A nanobody against a winged helix protein from Erysipelotrichales

The target is a winged helix DNA-binding domain-containing protein from Erysipelotrichales, and the sequence used here may be one domain of it. The site spans a helical surface and the beta strands beside it, and the binder is a nanobody of 118 residues. All structures and binding effects here are model predictions, so experiments might show something different.

The target sequence: MKNKIINYSKVFESIIRVQMISSLYISSLTYNELKEVCNCSDGNMATHTKKLLSEGFILTNKEFVNNKPQTTYSLTEKGREEFVNYIKLLNNVVNQEDKI

The starting nanobody: EVQLVESGGGLVQPGGSLTLSCAASGFTESPDELAWYRQAPGKKRELVAGISVVGVTLYMDSVKGRFTISRDNAKNSVYLQMNSLRAEDTAVYYCAALVIGEGSTFYWGQGTLVTVSS

Modelled complex:
């Protein structure tokens, strides 16, 4: 089934995932930082980070700060490009310059 | 029991190539992310390359174009093809796996040594 009107990732159909991506666009975040910023339960974190990882929007990085491991979440280049594309599509709607 | 076993390390001359392999076993569900990390003497462990279950990759800048990560989901195995090796690539290389769930779990292998020296 082809849908030719809107061409954006289904990742953006969840407001929680939009919030996660928006926060990660600014900087990489630890698990607890991302959870706090998005006001998520641990179940939300598991569900949505698994979706983001499976769609290739994020990857994790174990950093060692003062010899202690710390896991951070980062947007991939794909994740950044898809987010920018999503924002452009919304801007086009608001500005009414093109239909996409 | 979950195990990650690396192989393929060794001594190689600058400009040479090596392929690292990691066999993952004991997982009750397929890892959401597989990765290679490395730790050079006196340095902290750092991500070299990661790969998602759908094959999306991330590389550290200094290895882009020289290293290729791949995975075989049927075997739960991850590979690192290392070409055009440099002295700065000398390190212990660790396989890593992430399983997303409540209290996501990150697993490490024991490491395999890569030495790049003339």
């Amino acid at each position: 089934m082809k849908n030719k009107i809107i061409n954006y990732s289904k990742v953006f159909e969840s407001i929680i995932r939009v919030q996660m991506i928006s926060s990660l666009y600014i900087s990489s975040l630890t698990y607890n930082e991302l959870k706090e910023v998005c006001n998520c339960s641990d179940g939300n974190m598991a569900t949505h980070t698994k979706k983001l990882l499976s769609e290739g929007f994020i990857l994790t990085n174990k950093e060692f700060v003062n010899n202690k491991p710390q896991t951070t979440y980062s947007l991939t280049e794909k994740g950044r490009e898809e987010f920018v594309n999503y924002i452009k599509l919304l801007n086009n709607v608001v500005n009414q310059e093109d239909k996409i | 029991e979950v195990q990650l076993v690396e192989s393929g390390g060794g001594l190689v001359q600058p400009g040479g190539s090596l392929t690292l392999s990691c066999a993952a076993s004991g997982f009750t569900e397929s890892p959401d992310e597989l990765a290679w990390y490395r730790q050079a003497p006196g340095k902290k462990r750092e991500l070299v390359a990661g790969i998602s279950v759908v094959g999306v990759t991330l590389y550290m800048d200094s290895v882009k174009g020289r290293f290729t990560i791949s995975r075989d989901n049927a075997k739960n195995s991850v590979y690192l093809q290392m070409n055009s090796l440099r002295a700065e690539d000398t390190a212990v290389y660790y396989c890593a796996a992430l399983v997303i769930g409540e209290g996501s779990t990150f697993y490490w292998g024991q490491g395999t040594l890569v030495t790049v020296s003339s």

Residues are numbered sequentially along each chain, not by an antibody scheme. At the start, the binder's CDR1 places Asp32 in a salt bridge with target Lys50 and Glu33 against target Thr60. CDR2 lies along target Ser54, Gly56 and Leu59, CDR3 spans helix and strand, and framework residues meet target Asn61, Lys62 and Phe64. Each variant is made from, and compared with, the best design so far, which I call the parent.

The predicted effect of changing Glu33 to Asn, in CDR1, is negative. The glutamate rests against target Leu53 and Leu59 and hydrogen bonds to the backbone and side chain of Thr60. With asparagine, the binder cannot be placed reliably. A shorter, neutral side chain probably cannot reproduce those bonds, and Glu33 stays.

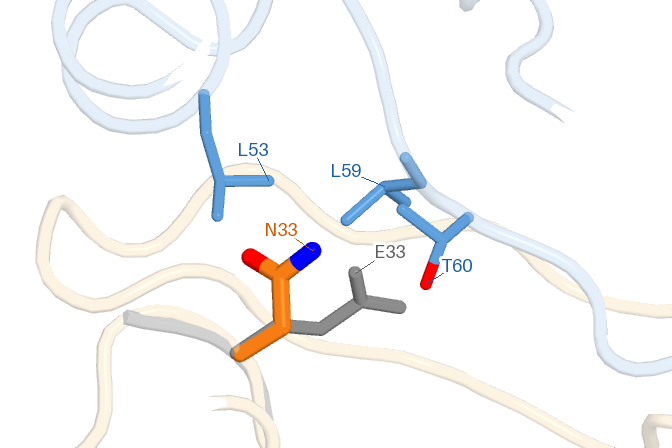
Glu33 to Asn, overlaid on the parent's pose, with the old side chain gray, the new one orange and target Leu53, Leu59 and Thr60 blue. Each close-up shows one of several predicted models, with close polar atoms joined by dashes; the description keeps to bonds found in a majority of the models.

Val56 to Thr, in CDR2, is expected to leave binding about as it is. Valine sits against target Gly56, and threonine, which has nearly the same shape, keeps that contact while also reaching Thr76. The added contact brings no clear benefit, so the parent keeps valine.

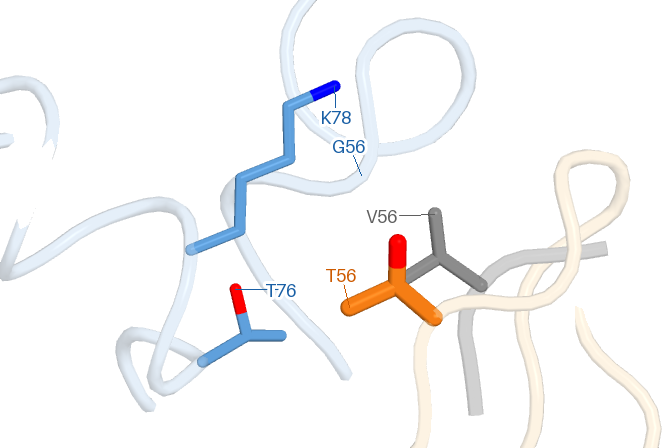
Val56 to Thr beside target Gly56, Thr76 and Lys78.

Applied to the parent, Ile51 to Phe disfavors binding in the model. This CDR2 isoleucine only grazes target Leu59, yet the variant has no dependable pose. So marginal a contact does not explain the loss, though the ring may disturb the nanobody's own packing beneath the loop. The change is dropped.

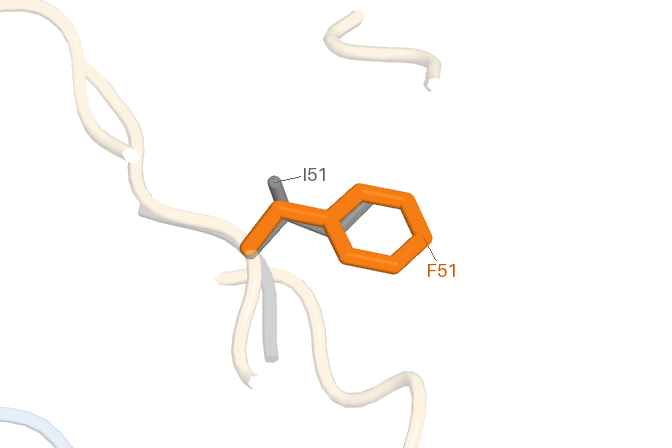
Ile51 to Phe, overlaid on the parent's pose, with no target residue near enough to draw.

Leu98 to Asp, in CDR3, amounts to a neutral change in predicted binding. Leucine leans on target Thr60, whereas aspartate forms a salt bridge with target Lys62. The new ion pair plausibly just repays the lost packing and the cost of stripping water from a charge. Leu98 remains.

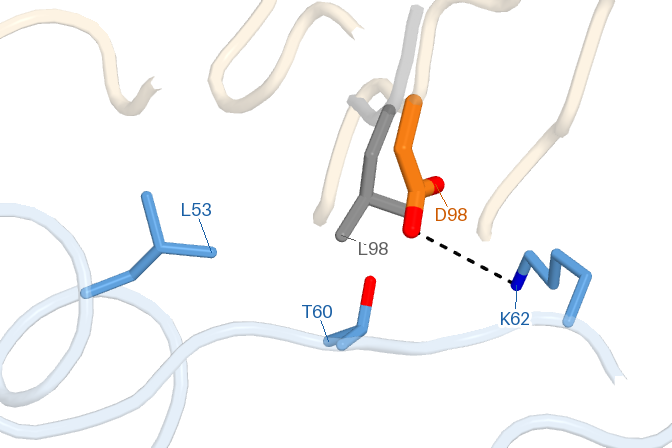
Leu98 to Asp with target Leu53, Thr60 and Lys62.

With Val54 to Ile and Thr57 to Ala together in CDR2, the computed affinity rises. Valine touches target Ser54, while the longer isoleucine lies against Glu55 and Gly56, where the helix ends. Position 57 only brushes target Leu59 before and after, and elsewhere binder Ile100 gains contact with target Thr49. The more visible difference is at position 54, but the pair does not tell us which change is responsible. Both go into the new parent.

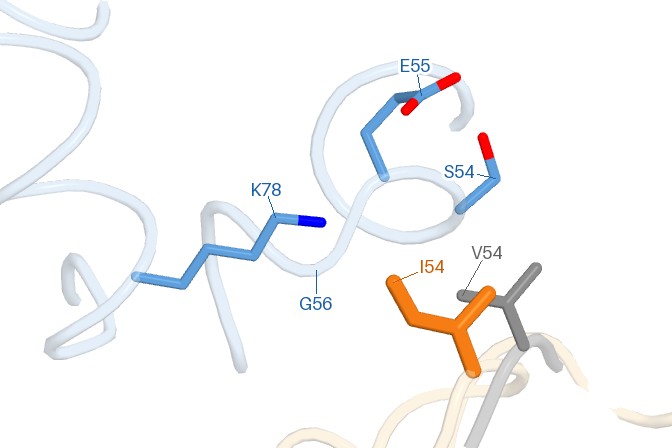
Val54 to Ile among target Ser54, Glu55, Gly56 and Lys78.

The modelled effect of Ile54 to Tyr on binding is strongly negative. The isoleucine's fit against target Glu55 and Gly56 gives way to a complex with no trustworthy arrangement. I suspect the end of the helix accommodates a compact aliphatic group but not a long aromatic one. The parent keeps Ile54.

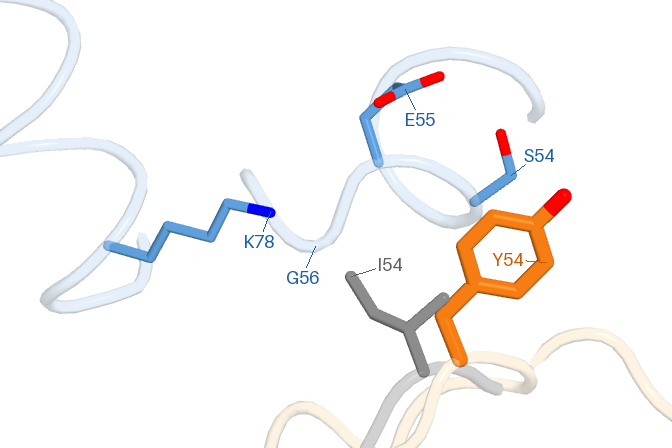
Ile54 to Tyr among target Ser54, Glu55, Gly56 and Lys78.

Ile100 to Val, in CDR3, is expected to improve binding. Isoleucine contacts target Ala46, Thr49, Lys50 and Leu53, and its backbone hydrogen bonds to Lys50. In this variant valine retains only the packing against Ala46 and Lys50, so the contacts do not account for the gain. Perhaps the smaller branched side chain lets the loop settle more comfortably on the helix. Val100 is carried forward.

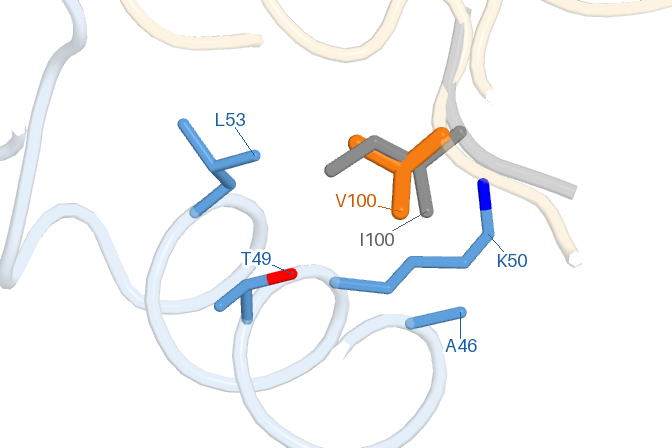
Ile100 to Val facing target Ala46, Thr49, Lys50 and Leu53.

In this parent, Glu33 to Gln strongly disfavors predicted binding. The glutamate lies against target Leu59 and Thr60, still bonded to the latter's backbone and hydroxyl, while the glutamine variant finds no convincing pose. Glutamine has essentially the same reach, which suggests that the charged carboxylate, accepting hydrogen bonds through either oxygen, is what matters. Glu33 is retained.

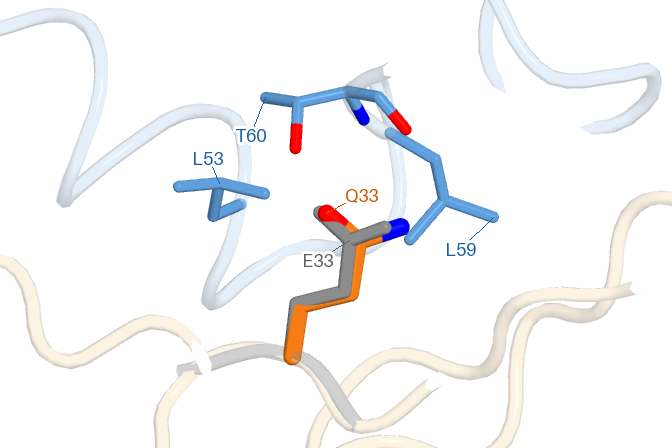
Glu33 to Gln, overlaid on the parent's pose, with target Leu53, Leu59 and Thr60.

Ile54 to Thr comes out as a setback in the prediction. Threonine gives up target Glu55 and Gly56 to sit against Ser54 and hydrogen bond to its backbone. Binder Asp32 also loses touch with target Leu53, and binder Val56 with target Lys78. The new bond apparently does not make up for the lost packing, and isoleucine stays.

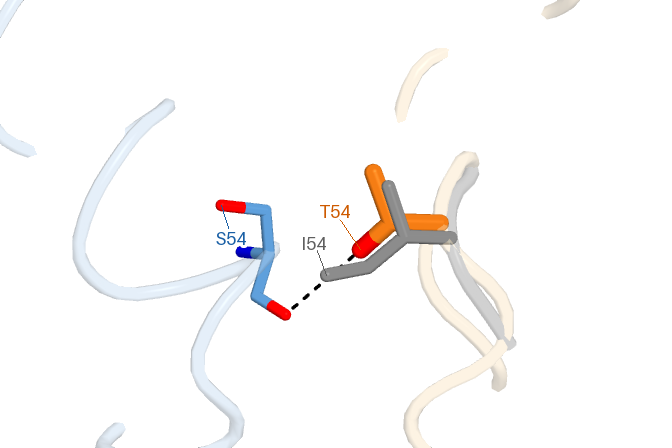
Ile54 to Thr near target Ser54, with the parent overlaid on the variant's pose.

With Ser52 to Tyr, in CDR2, the predicted affinity falls sharply. Serine lies just within reach of target Leu53, Gly56 and Leu59, and the tyrosine variant cannot be docked with confidence. Light contact need not mean spare room, and the ring probably runs into the target here. The change is discarded.

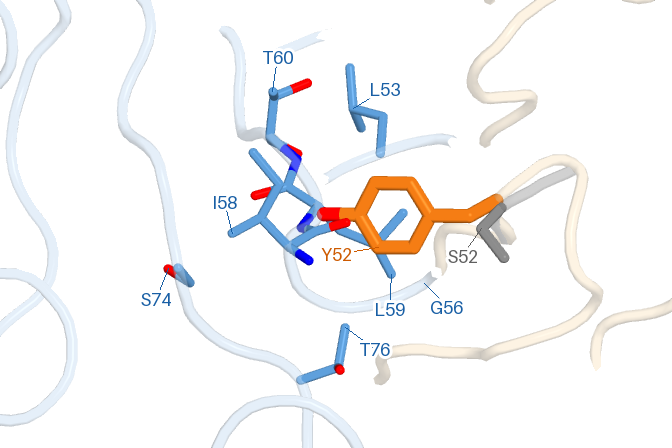
Ser52 to Tyr, overlaid on the parent's pose, with nearby target residues including Leu53, Gly56, Leu59 and Thr60.

The computed effect of Phe106 to Tyr, in CDR3, is positive. Phenylalanine lies against target Lys62, and tyrosine preserves that contact while adding a hydrogen bond to target Thr60. The gain likely comes from giving a polar partner to the strand without sacrificing the ring's packing on the lysine. This variant becomes the parent.

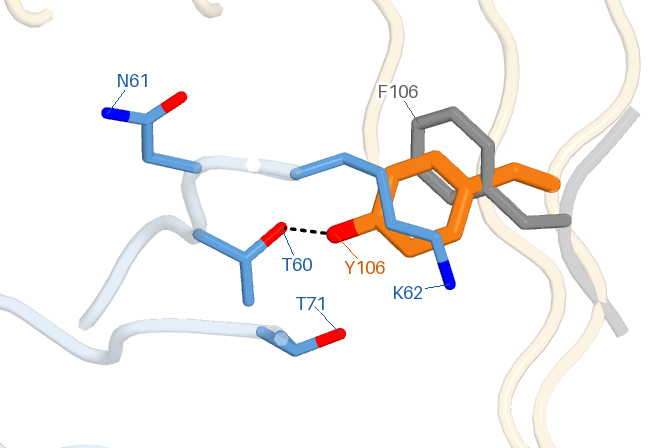
Phe106 to Tyr with target Thr60, Asn61, Lys62 and Thr71.

Leu58 to Ser, in CDR2, is expected to make little difference to binding. Leucine packs against target Leu59, which serine hardly reaches. That hydrophobic contact looks useful in the structure but seems to contribute little. With no advantage to the change, Leu58 stays.

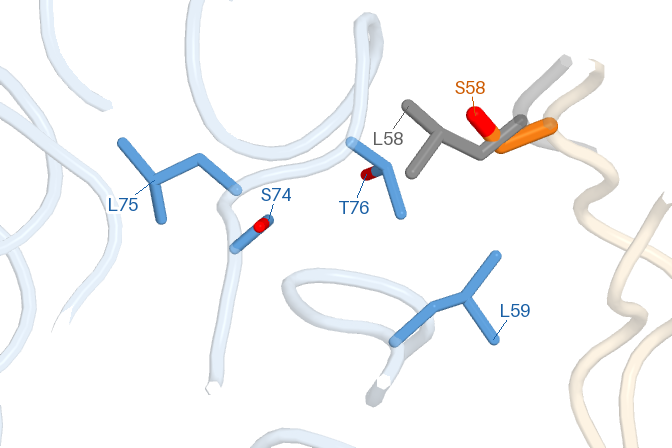
Leu58 to Ser near target Leu59, Ser74, Leu75 and Thr76.

Applied to the parent, Ser52 to Ala is neutral for modelled binding. Alanine skims target Leu53, Gly56 and Leu59 just as serine does, although neighboring binder Val53 loses its contact with target Ser54. The serine hydroxyl appears dispensable, but removing it gains nothing, and the parent stands.

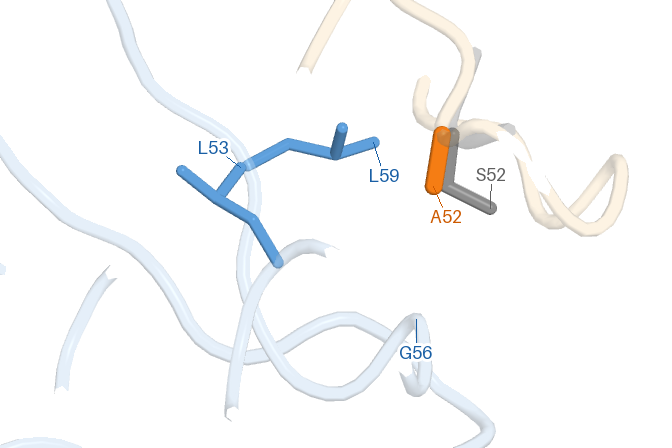
Ser52 to Ala beside target Leu53, Gly56 and Leu59.

Ala57 to Trp in CDR2, combined with Val100 to Gln in CDR3, is a predicted setback. Tryptophan, like alanine, makes only glancing contact with target Leu59. Where valine meets target Ala46 and Lys50, glutamine contacts Thr49, Lys50, Leu53 and Tyr73, hydrogen bonding to Tyr73 and, through its backbone, to Lys50. Binder Leu98 also gains target Leu53, binder Ser104 reaches target Thr71, and the backbone of binder Glu102 bonds to target Tyr31. These richer contacts do not explain the loss. Burying a polar amide or accommodating a bulky indole could each carry a cost, but the two cannot be separated here, and neither is kept.

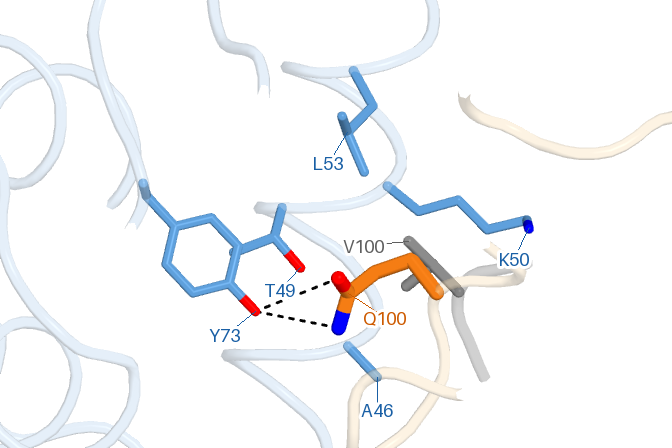
Val100 to Gln with target Ala46, Thr49, Lys50, Leu53 and Tyr73.

With Gly50 to Ile, at the start of CDR2, the modelled affinity drops steeply. The glycine scarcely touches target Leu59, and with isoleucine no reliable pose emerges. Having no side chain here may be what lets the nanobody's sheet approach the target strand. Gly50 remains.

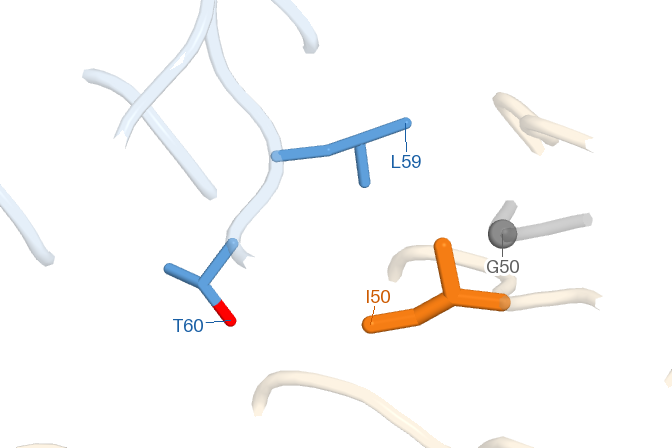
Gly50 to Ile opposite target Leu59 and Thr60.

The predicted effect of Glu33 to Leu is strongly negative. Leucine might seem a suitable neighbor for target Leu59, but its side chain cannot make the glutamate's hydrogen bonds to Thr60, and the binder's placement becomes uncertain. Taken with asparagine and glutamine, this points to a need for the carboxylate, which the parent keeps.

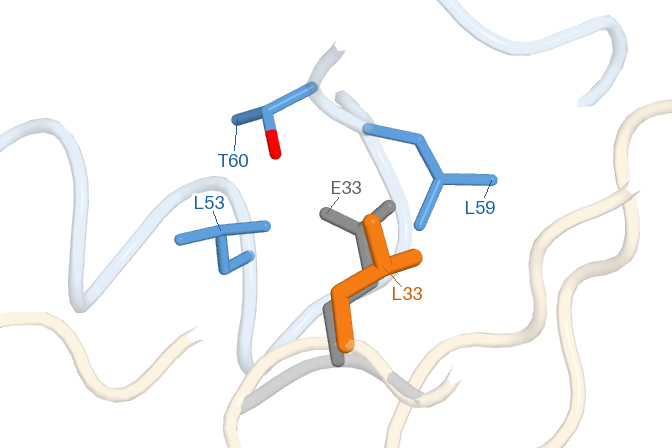
Glu33 to Leu, overlaid on the parent's pose, with target Leu53, Leu59 and Thr60.

Ser104 to Pro, in CDR3, is expected to strengthen binding. Serine has no consistent contact with the target, whereas proline rests against target Tyr31, and binder Leu98 picks up target Leu53. Proline rings pack well against aromatic side chains, and the restricted backbone may also help hold the loop in its bound shape. Pro104 joins the parent.

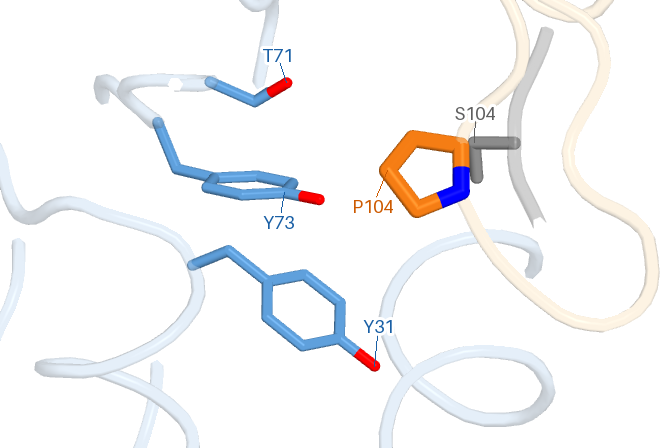
Ser104 to Pro with target Tyr31, Thr71 and Tyr73.

Introduced into that parent, Gly101 to Arg heavily disfavors computed binding. This CDR3 glycine passes lightly over target Ala46, and the arginine variant has no well-defined pose. Crowding, repulsion from nearby target Lys50 or the loss of a backbone conformation suited to glycine could each be responsible. Glycine is kept.

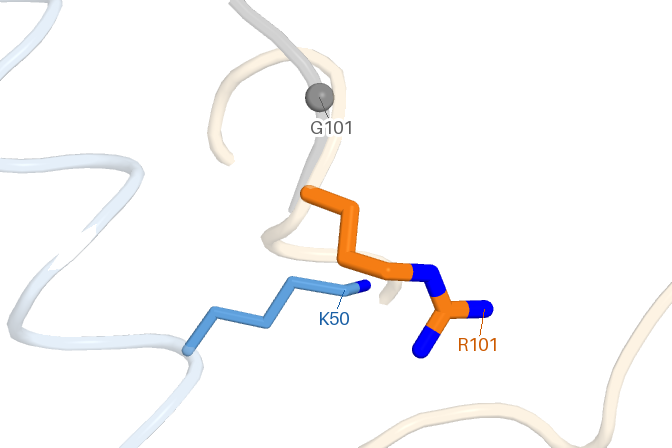
Gly101 to Arg, overlaid on the parent's pose, near target Lys50.

Ser52 to Gly works out as a neutral change in the model. Of serine's faint contacts with target Leu53, Gly56 and Leu59, only that with Leu59 persists, and binder Val53 again lets go of target Ser54. Alongside alanine and tyrosine, this suggests that position 52 mainly needs to be small. Serine stays.

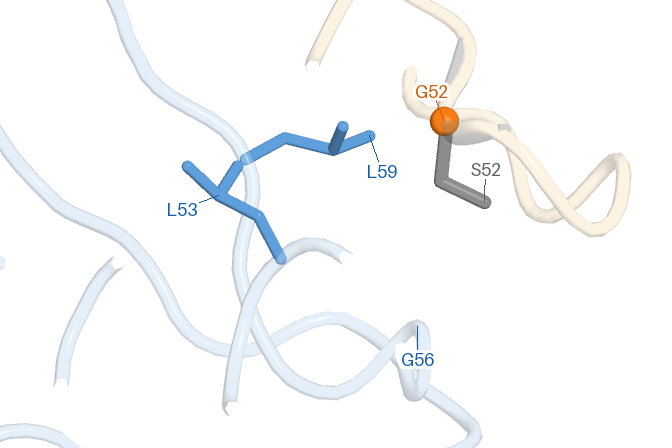
Ser52 to Gly beside target Leu53, Gly56 and Leu59.

The best design overall carries Val54 to Ile, Thr57 to Ala, Ile100 to Val, Ser104 to Pro and Phe106 to Tyr. It is predicted to bind far better than the starting nanobody, and its interface is modelled with confidence.

Its sequence: EVQLVESGGGLVQPGGSLTLSCAASGFTESPDELAWYRQAPGKKRELVAGISVIGVALYMDSVKGRFTISRDNAKNSVYLQMNSLRAEDTAVYYCAALVVGEGPTYYWGQGTLVTVSS

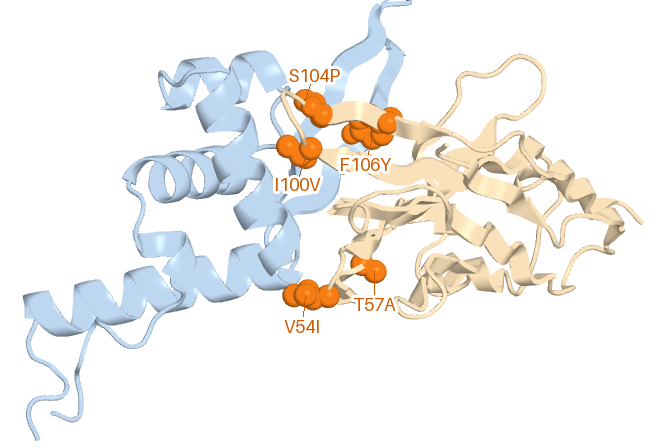
The whole final complex, with the target pale blue, the binder pale orange and the side chains that differ from the start as orange spheres.

What the predictions favor against this target is a polar anchor on the strand, surrounded by compact packing. The anchor is binder Glu33, bonded to target Thr60, and neither an amide nor leucine substitutes for it. Tyrosine is preferred to phenylalanine at binder position 106, where it bonds to the same threonine while lying against target Lys62 and Thr71. In the final model, binder Glu29 and Asp32 form salt bridges with target Lys50, and framework Tyr37, Leu47 and Trp108 cover target Asn61 and Lys62, although no variant tests those binder residues.

Around that anchor, the predictions favor isoleucine at binder position 54 against the end of the helix, valine at 100 against target Ala46 and Lys50, and proline at 104 against target Tyr31. Binder Ala57 comes along without a test of its own, and positions 56, 58 and 98 each tolerate the polar replacement tried. The things to avoid are giving up the Glu33 carboxylate, putting tyrosine or threonine at 54 or phenylalanine at 51, and adding bulk at binder Gly50, Ser52 or Gly101, where small residues appear to let the two surfaces meet.